# Substitutions in a minibinder against a bacterial Sel1 repeat protein

The target was a bacterial protein of the Sel1 repeat family. Its site was a largely helical surface of aromatic and aliphatic side chains, bordered by charged residues.

Target sequence: MNQMHAHLLAESELKVETVKIQQQAYLGDADAQYKLADIFQKGQDVSRNTTHAFYWYQRAAKQGNLAAQFNVWYAYLTGEGTQADEQLAKKWYARATLKNSSSSKSIITQLIETTIH

Starting minibinder, 86 residues: MSKKEKKDKKRSQKILARYIPEAEEITDELLGEMGGDNSDEAMFELLYEVNKRIGRRLHKDGEEVLPKELLLFIFDVIIEQLRLRQ

The predicted pose of the binder on its target:
Amino acid sequence: MNQMHAHLLAESELKVETVKIQQQAYLGDADAQYKLADIFQKGQDVSRNTTHAFYWYQRAAKQGNLAAQFNVWYAYLTGEGTQADEQLAKKWYARATLKNSSSSKSIITQLIETTIH
Amino acid sequence: MSKKEKKDKKRSQKILARYIPEAEEITDELLGEMGGDNSDEAMFELLYEVNKRIGRRLHKDGEEVLPKELLLFIFDVIIEQLRLRQ
């Protein structure tokens, strides 16, 4: 609870659309958590904050949001928003590419079988 | 896909196109070291390593791309290099 509040912005500072995303992220919606992370990562309508972005990417990634898992991998690889950590980067890369909690096929198999283009 | 998502995707693809020669070179080097090993473990390591090297290079160059687009880009490079070696 206190960790989540440390990574939220006061509603009076936000556009209505962002308030809705932040409220849904707080309630545990993984897609909203990913969207909130992306808002902080890009600094659109709010100051760019890669530490807050990483926090919300992690929350979404732990729930299986695939795009968030790639962002957690990349954050650990580059040290943006967190301390770089190759072991954790490889762990999250494997989760995103080999298996995720909501799929019977690995991401590598899915990429082979589905069009990338 | 929203208009914003399409724009971010296209921007990432345009940036990544500039890295094709480097991605191809790294992939060929690693495929040569693998000696024809095409096990799932070897393919994972190849995919991971090329993504790592290009990802770090993009970061060093100050380029911002969607991490998902980087993965898809590298996968396409690997598939094409494997086809050319057939």

All structures and effects on binding described here were computed by a predictive model, not measured in a laboratory. Each variant was made from, and compared with, the best design so far, termed the template.

## Phe44Val/Leu70Gly

Phe44Val/Leu70Gly greatly reduced predicted binding. In the template, Phe44 of binder helix 2 lay against target Tyr93, Ala94 and Leu98, while Leu70 of helix 3 met target Trp73 and Tyr74. The variant could not be placed reliably. Both substitutions removed hydrophobic surface, and glycine can destabilize a helix, so either could have been responsible.

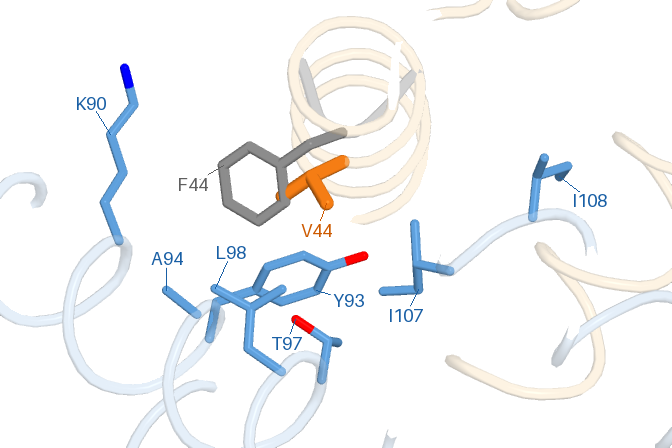
Phe44Val, with the old side chain in gray, the new one in orange, and target residues including Tyr93, Ala94 and Leu98 in blue. Dashes in these pictures mark polar contacts in a single prediction; only those that persist from model to model count as bonds in the text.

## Phe44Val/Asn51Phe

Phe44Val/Asn51Phe was predicted to bind far more weakly, and gave no dependable complex. Asn51 in binder helix 2 had contacted target Trp73 and hydrogen-bonded to target Tyr93, a bond that phenylalanine's side chain cannot make. Phe44Val was again a suspect, but was never tested alone.

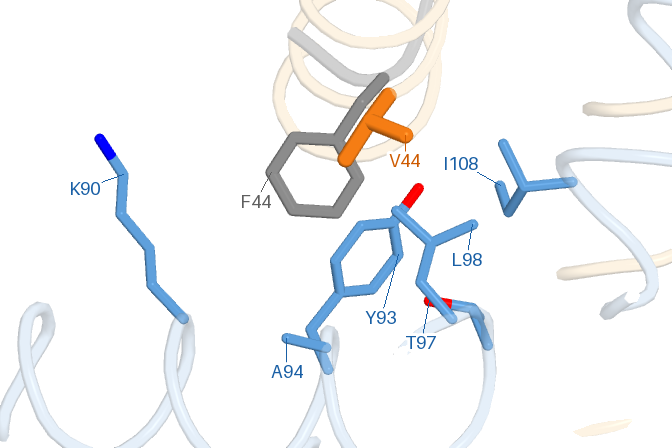
Phe44Val beside target Tyr93, Leu98 and Ile108.

## Glu64Asp/Leu72Ile

Glu64Asp/Leu72Ile left predicted binding essentially unchanged. The shorter aspartate in the binder's loop lost both a salt bridge to target Arg48 and an unfavorable approach to target Glu80, effects that may have cancelled. Neither residue at position 72, in helix 3, touched the target consistently.

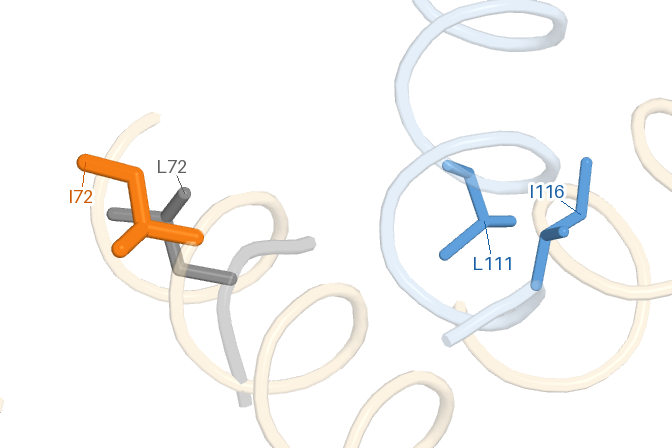
Leu72Ile with target Leu111 and Ile116.

## Leu47Ile/Phe75Leu

With Leu47Ile/Phe75Leu, the modelled interface deteriorated. Binder position 47, in helix 2, exchanged its packing and backbone hydrogen bond with target Tyr93 for contact with target Leu111. In helix 3, Leu75 retained target Leu111 but lost Ile112. Neighboring contacts also shifted, with binder Leu70 leaving target Trp73, which suggested that shape mattered as well as hydrophobicity.

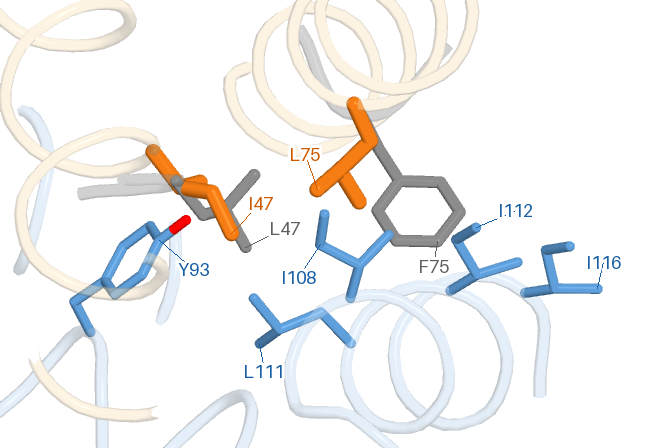
Leu47Ile/Phe75Leu near target Tyr93, Leu111 and Ile112.

## His59Asn

His59Asn sharply reduced predicted binding. His59 in binder helix 2 had rested on target Thr78, whereas the variant had no reliable binding mode. The smaller amide may have been unable to replace the ring's packing, although this contact hardly explained so large an effect.

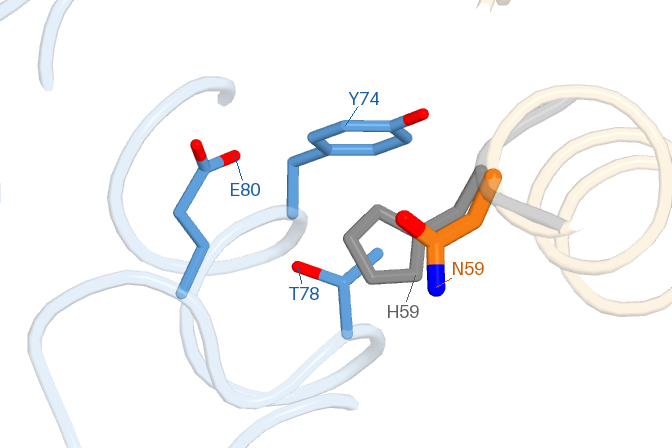
His59Asn, overlaid on the template's pose, with target Tyr74, Thr78 and Glu80.

## Tyr48His/Leu70Phe

Tyr48His/Leu70Phe was expected to be a much weaker binder, and its position on the target was uncertain. Tyr48 in binder helix 2 had lain against target Lys90 and Tyr93, and binder Leu70 against target Trp73 and Tyr74. Histidine may have filled too little space, or phenylalanine too much.

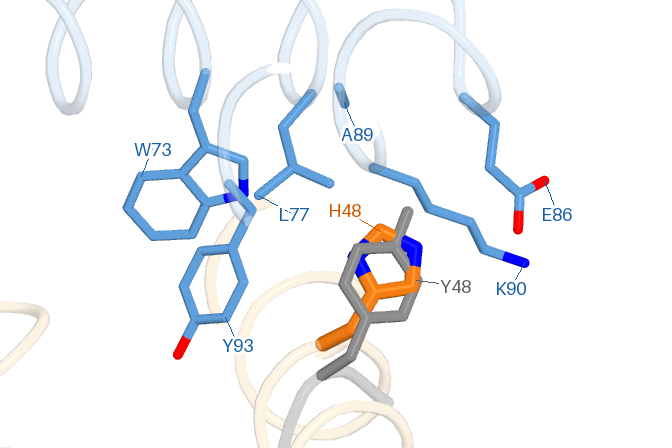
Tyr48His among target Trp73, Lys90 and Tyr93.

## Arg56Tyr

Predicted binding was reduced by Arg56Tyr. Tyrosine at this position in binder helix 2 preserved the contact with target Leu77 but, being uncharged, lost the salt bridge to target Glu86, a plausible cause of the decline. The starting design remained the template.

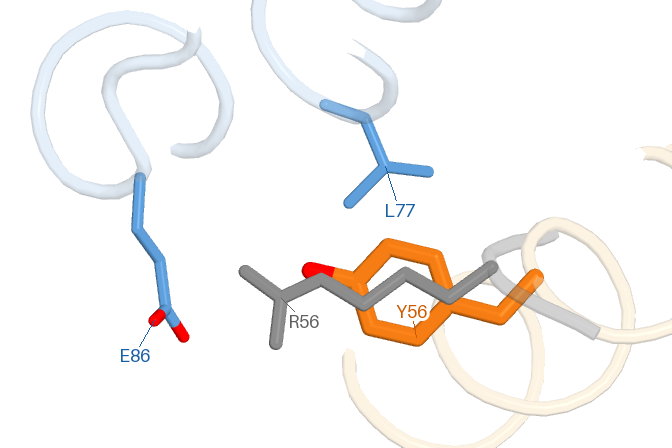
Arg56Tyr with target Leu77 and Glu86.

## Asp40Ala

Asp40Ala greatly improved predicted binding and was carried forward. Asp40 in binder helix 2 had made no persistent target contact, and alanine only grazed target Ile108 and Ile112. Elsewhere, binder Met43, Leu71 and Phe75 gained contacts with target Leu111, Ile107 and Gln110, respectively, while binder Lys52 lost its salt bridge to target Glu86. Removing a charge beside a hydrophobic patch may have allowed closer packing, perhaps aided by alanine's preference for helices.

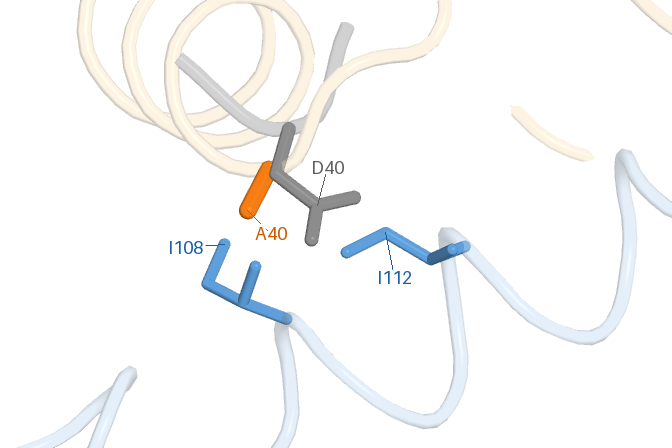
Asp40Ala beside target Ile108 and Ile112.

## Asp8Ser/Ile79Phe

The modelled interface deteriorated markedly with Asp8Ser/Ile79Phe. Serine in binder helix 1 relieved a like-charge approach to target Asp38 but forfeited the salt bridge to target Lys42. In helix 3, Ile79 had fitted against target Leu111 and Thr114, which the bulkier phenylalanine scarcely touched. Either loss could have outweighed the gains elsewhere, including a hydrogen bond between binder Asn38 and target Thr115.

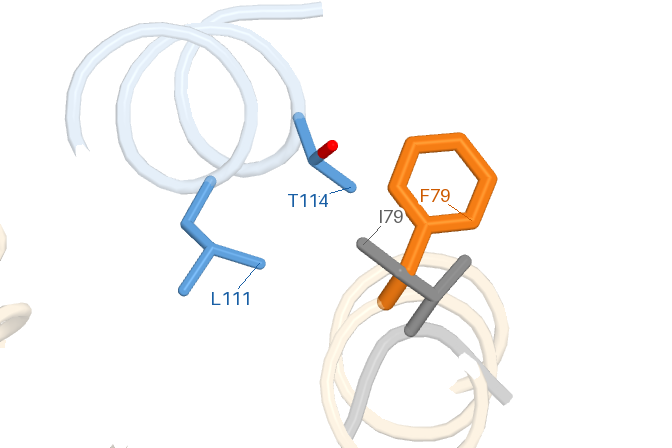
Ile79Phe with target Leu111 and Thr114.

## Leu47Ala/Lys68Trp

Leu47Ala/Lys68Trp was predicted to bind more weakly. Binder Ala47 lost the backbone hydrogen bond to target Tyr93 and most of leucine's packing against target Tyr93 and Ile108. In helix 3, Trp68 kept lysine's contact with target Phe70 and added Ile107. Lost packing at position 47 seemed the likelier cause, although it was not isolated.

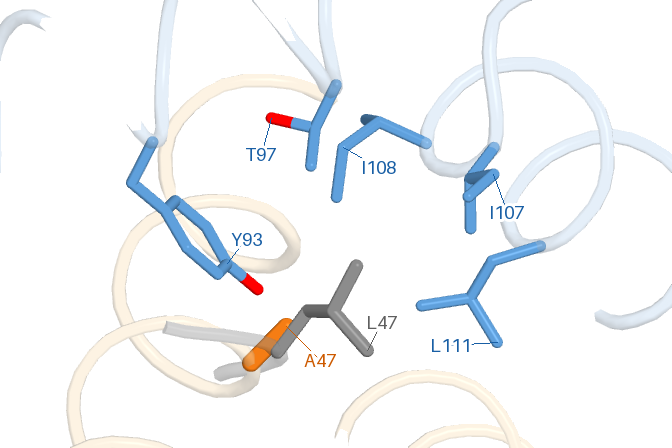
Leu47Ala near target Tyr93, Ile107 and Ile108.

## Lys68Leu

Lys68Leu was expected to be a stronger binder and became the template. Leucine retained target Phe70 and also reached target Ala67, while binder Tyr48 gained contact with target Trp73. An uncharged side chain probably suited this nonpolar patch better than lysine.

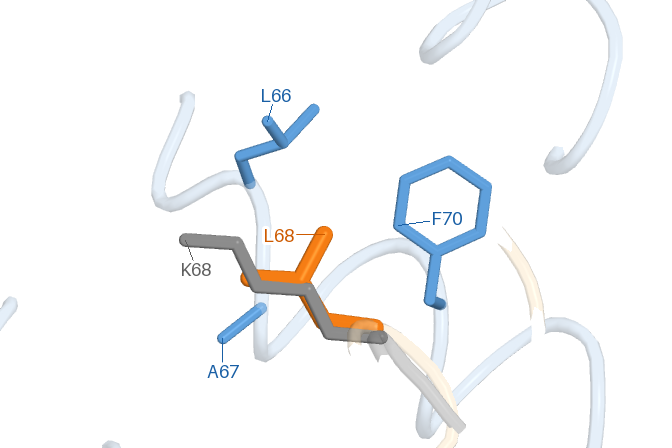
Lys68Leu with target Leu66, Ala67 and Phe70.

## Leu68Tyr/Leu71His

Leu68Tyr/Leu71His improved the modelled interface, and both substitutions entered the template. Binder Tyr68 contacted target Leu66 in place of Ala67 and kept Phe70. One helical turn away, His71 also kept target Phe70, but replaced leucine's packing against target Tyr93 and Ile107 with a hydrogen bond to Tyr93. Binder Asn38 and Leu47 gained target Thr115 and Ile107, respectively. Rings bearing polar groups may have suited this aromatic surface, but neither substitution could be credited separately.

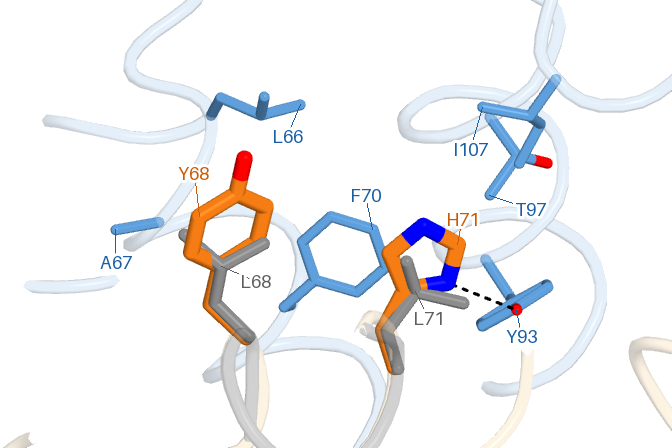
Leu68Tyr/Leu71His among target Leu66, Phe70 and Tyr93.

## Tyr48Gln

Tyr48Gln reduced predicted binding severely, leaving no credible placement on the target. Binder Tyr48 had sat against target Trp73, Lys90 and Tyr93 and hydrogen-bonded to the Lys90 backbone. Glutamine can also form hydrogen bonds, so the missing aromatic surface was the more probable cause.

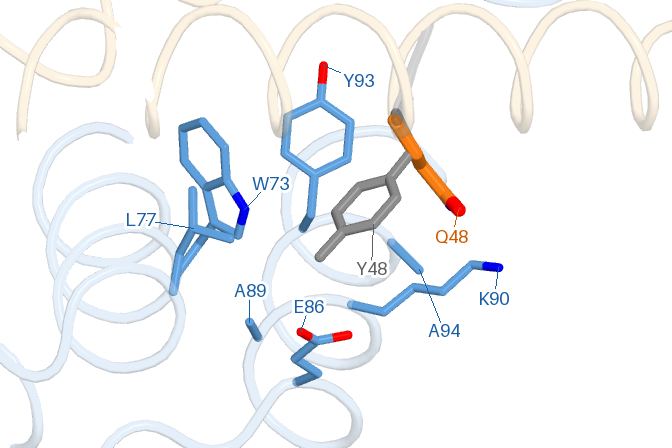
Tyr48Gln, overlaid on the template's pose, with target Trp73, Lys90 and Tyr93.

## Phe75Lys

Predicted binding was about the same with Phe75Lys, which was not retained. Binder Lys75 still touched target Ile107, presumably through its aliphatic stem, but lost target Gln110 and Leu111. A restored salt bridge between binder Lys52 and target Glu86 may have compensated.

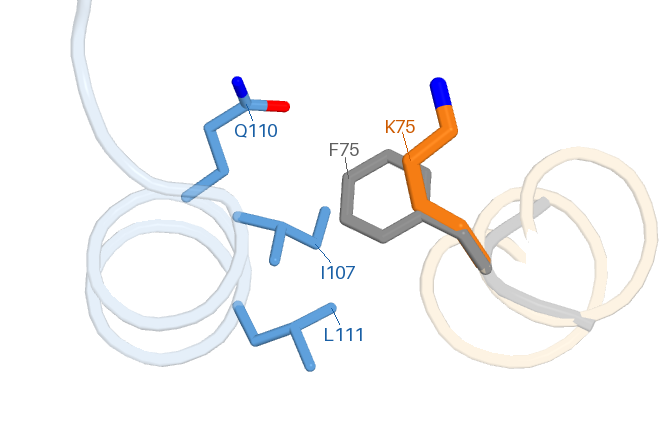
Phe75Lys beside target Ile107, Gln110 and Leu111.

## Glu45Gln/Arg56Tyr

Glu45Gln/Arg56Tyr was predicted to bind about as tightly as the template. At position 45 in binder helix 2, a salt bridge to target Lys90 became a hydrogen bond. Binder Tyr56 again kept target Leu77 and lost Glu86, which paired with binder Lys52. That pairing had also been present when Arg56Tyr alone reduced predicted binding in the starting design, so the contacts did not fully explain the difference.

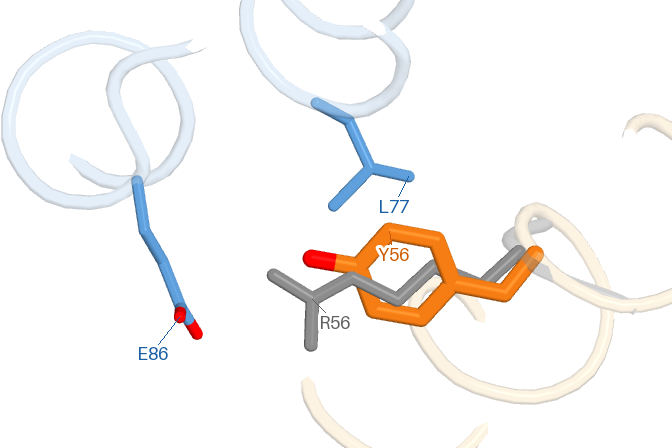
Arg56Tyr near target Leu77 and Glu86.

## Asp8Gln/Tyr48Phe

Asp8Gln/Tyr48Phe made no appreciable difference to predicted binding. Binder Gln8 lost both the salt bridge to target Lys42 and the repulsion from target Asp38. Binder Phe48 gave up target Trp73 and the hydrogen bond to the Lys90 backbone, but lay against target Glu86, Ala89, Lys90 and Tyr93. Alongside Tyr48Gln, this suggested that the ring mattered more than its hydroxyl.

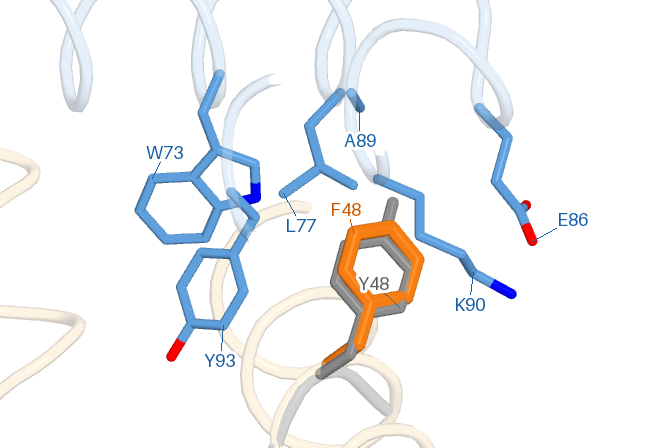
Tyr48Phe among target Glu86, Ala89, Lys90 and Tyr93.

## His59Tyr

His59Tyr was expected to bind comparably to the template. Tyrosine maintained the contact with target Thr78 and extended to target Glu80, which was no longer close to binder Glu64. Given the result with asparagine, this position appeared to favor an aromatic ring without requiring histidine.

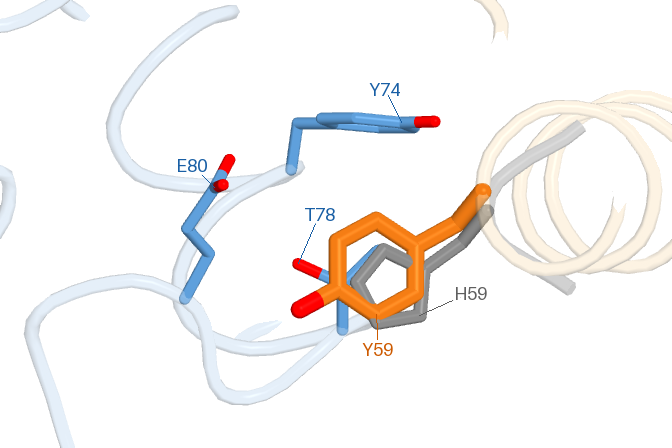
His59Tyr with target Tyr74, Thr78 and Glu80.

## Lys52Glu

Lys52Glu left predicted binding effectively unchanged. Glutamate in binder helix 2 kept lysine's contact with target Leu77 but brought a like charge near target Glu86. New hydrogen bonds, from binder Tyr48 to target Trp73 and from binder Arg56 to the target Leu77 backbone, may have offset the repulsion.

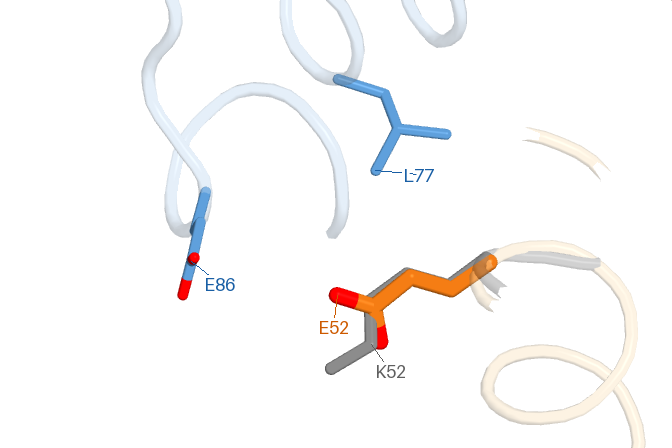
Lys52Glu beside target Leu77 and Glu86.

## Asp40Ala/Lys68Tyr/Leu71His

The best design overall carried Asp40Ala/Lys68Tyr/Leu71His. Its interface was modelled with confidence, and it was predicted to bind far more tightly than the starting minibinder.

Final sequence: MSKKEKKDKKRSQKILARYIPEAEEITDELLGEMGGDNSAEAMFELLYEVNKRIGRRLHKDGEEVLPYELHLFIFDVIIEQLRLRQ

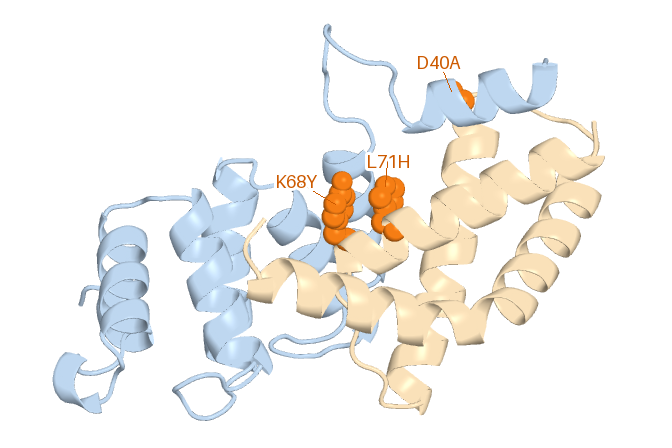
The final complex, with the target in pale blue, the binder in pale orange and the side chains that differ from the start as orange spheres.

The predictions favored a binder whose second and third helices covered target Phe70, Trp73, Tyr74 and Tyr93 and extended to the patch around Leu111. The clearest preferences on the binder were for alanine over aspartate at position 40, tyrosine or phenylalanine at 48, and an aromatic ring at 59. Position 68 favored leucine over lysine, and Tyr68 combined with a hydrogen-bonding His71 fared better still. Paired substitutions gave less direct support for keeping the hydrophobic binder residues Phe44, Leu47, Leu70 and Ile79, and the polar Asn51.

Binder positions 45, 52, 64 and 75 tolerated some change, while the value of Arg56 depended on context. The predictions argued chiefly against a negative charge beside target Ile108 and Ile112, amides in place of the rings at binder positions 48 and 59, and, less certainly, smaller side chains at 44, 47 and 70.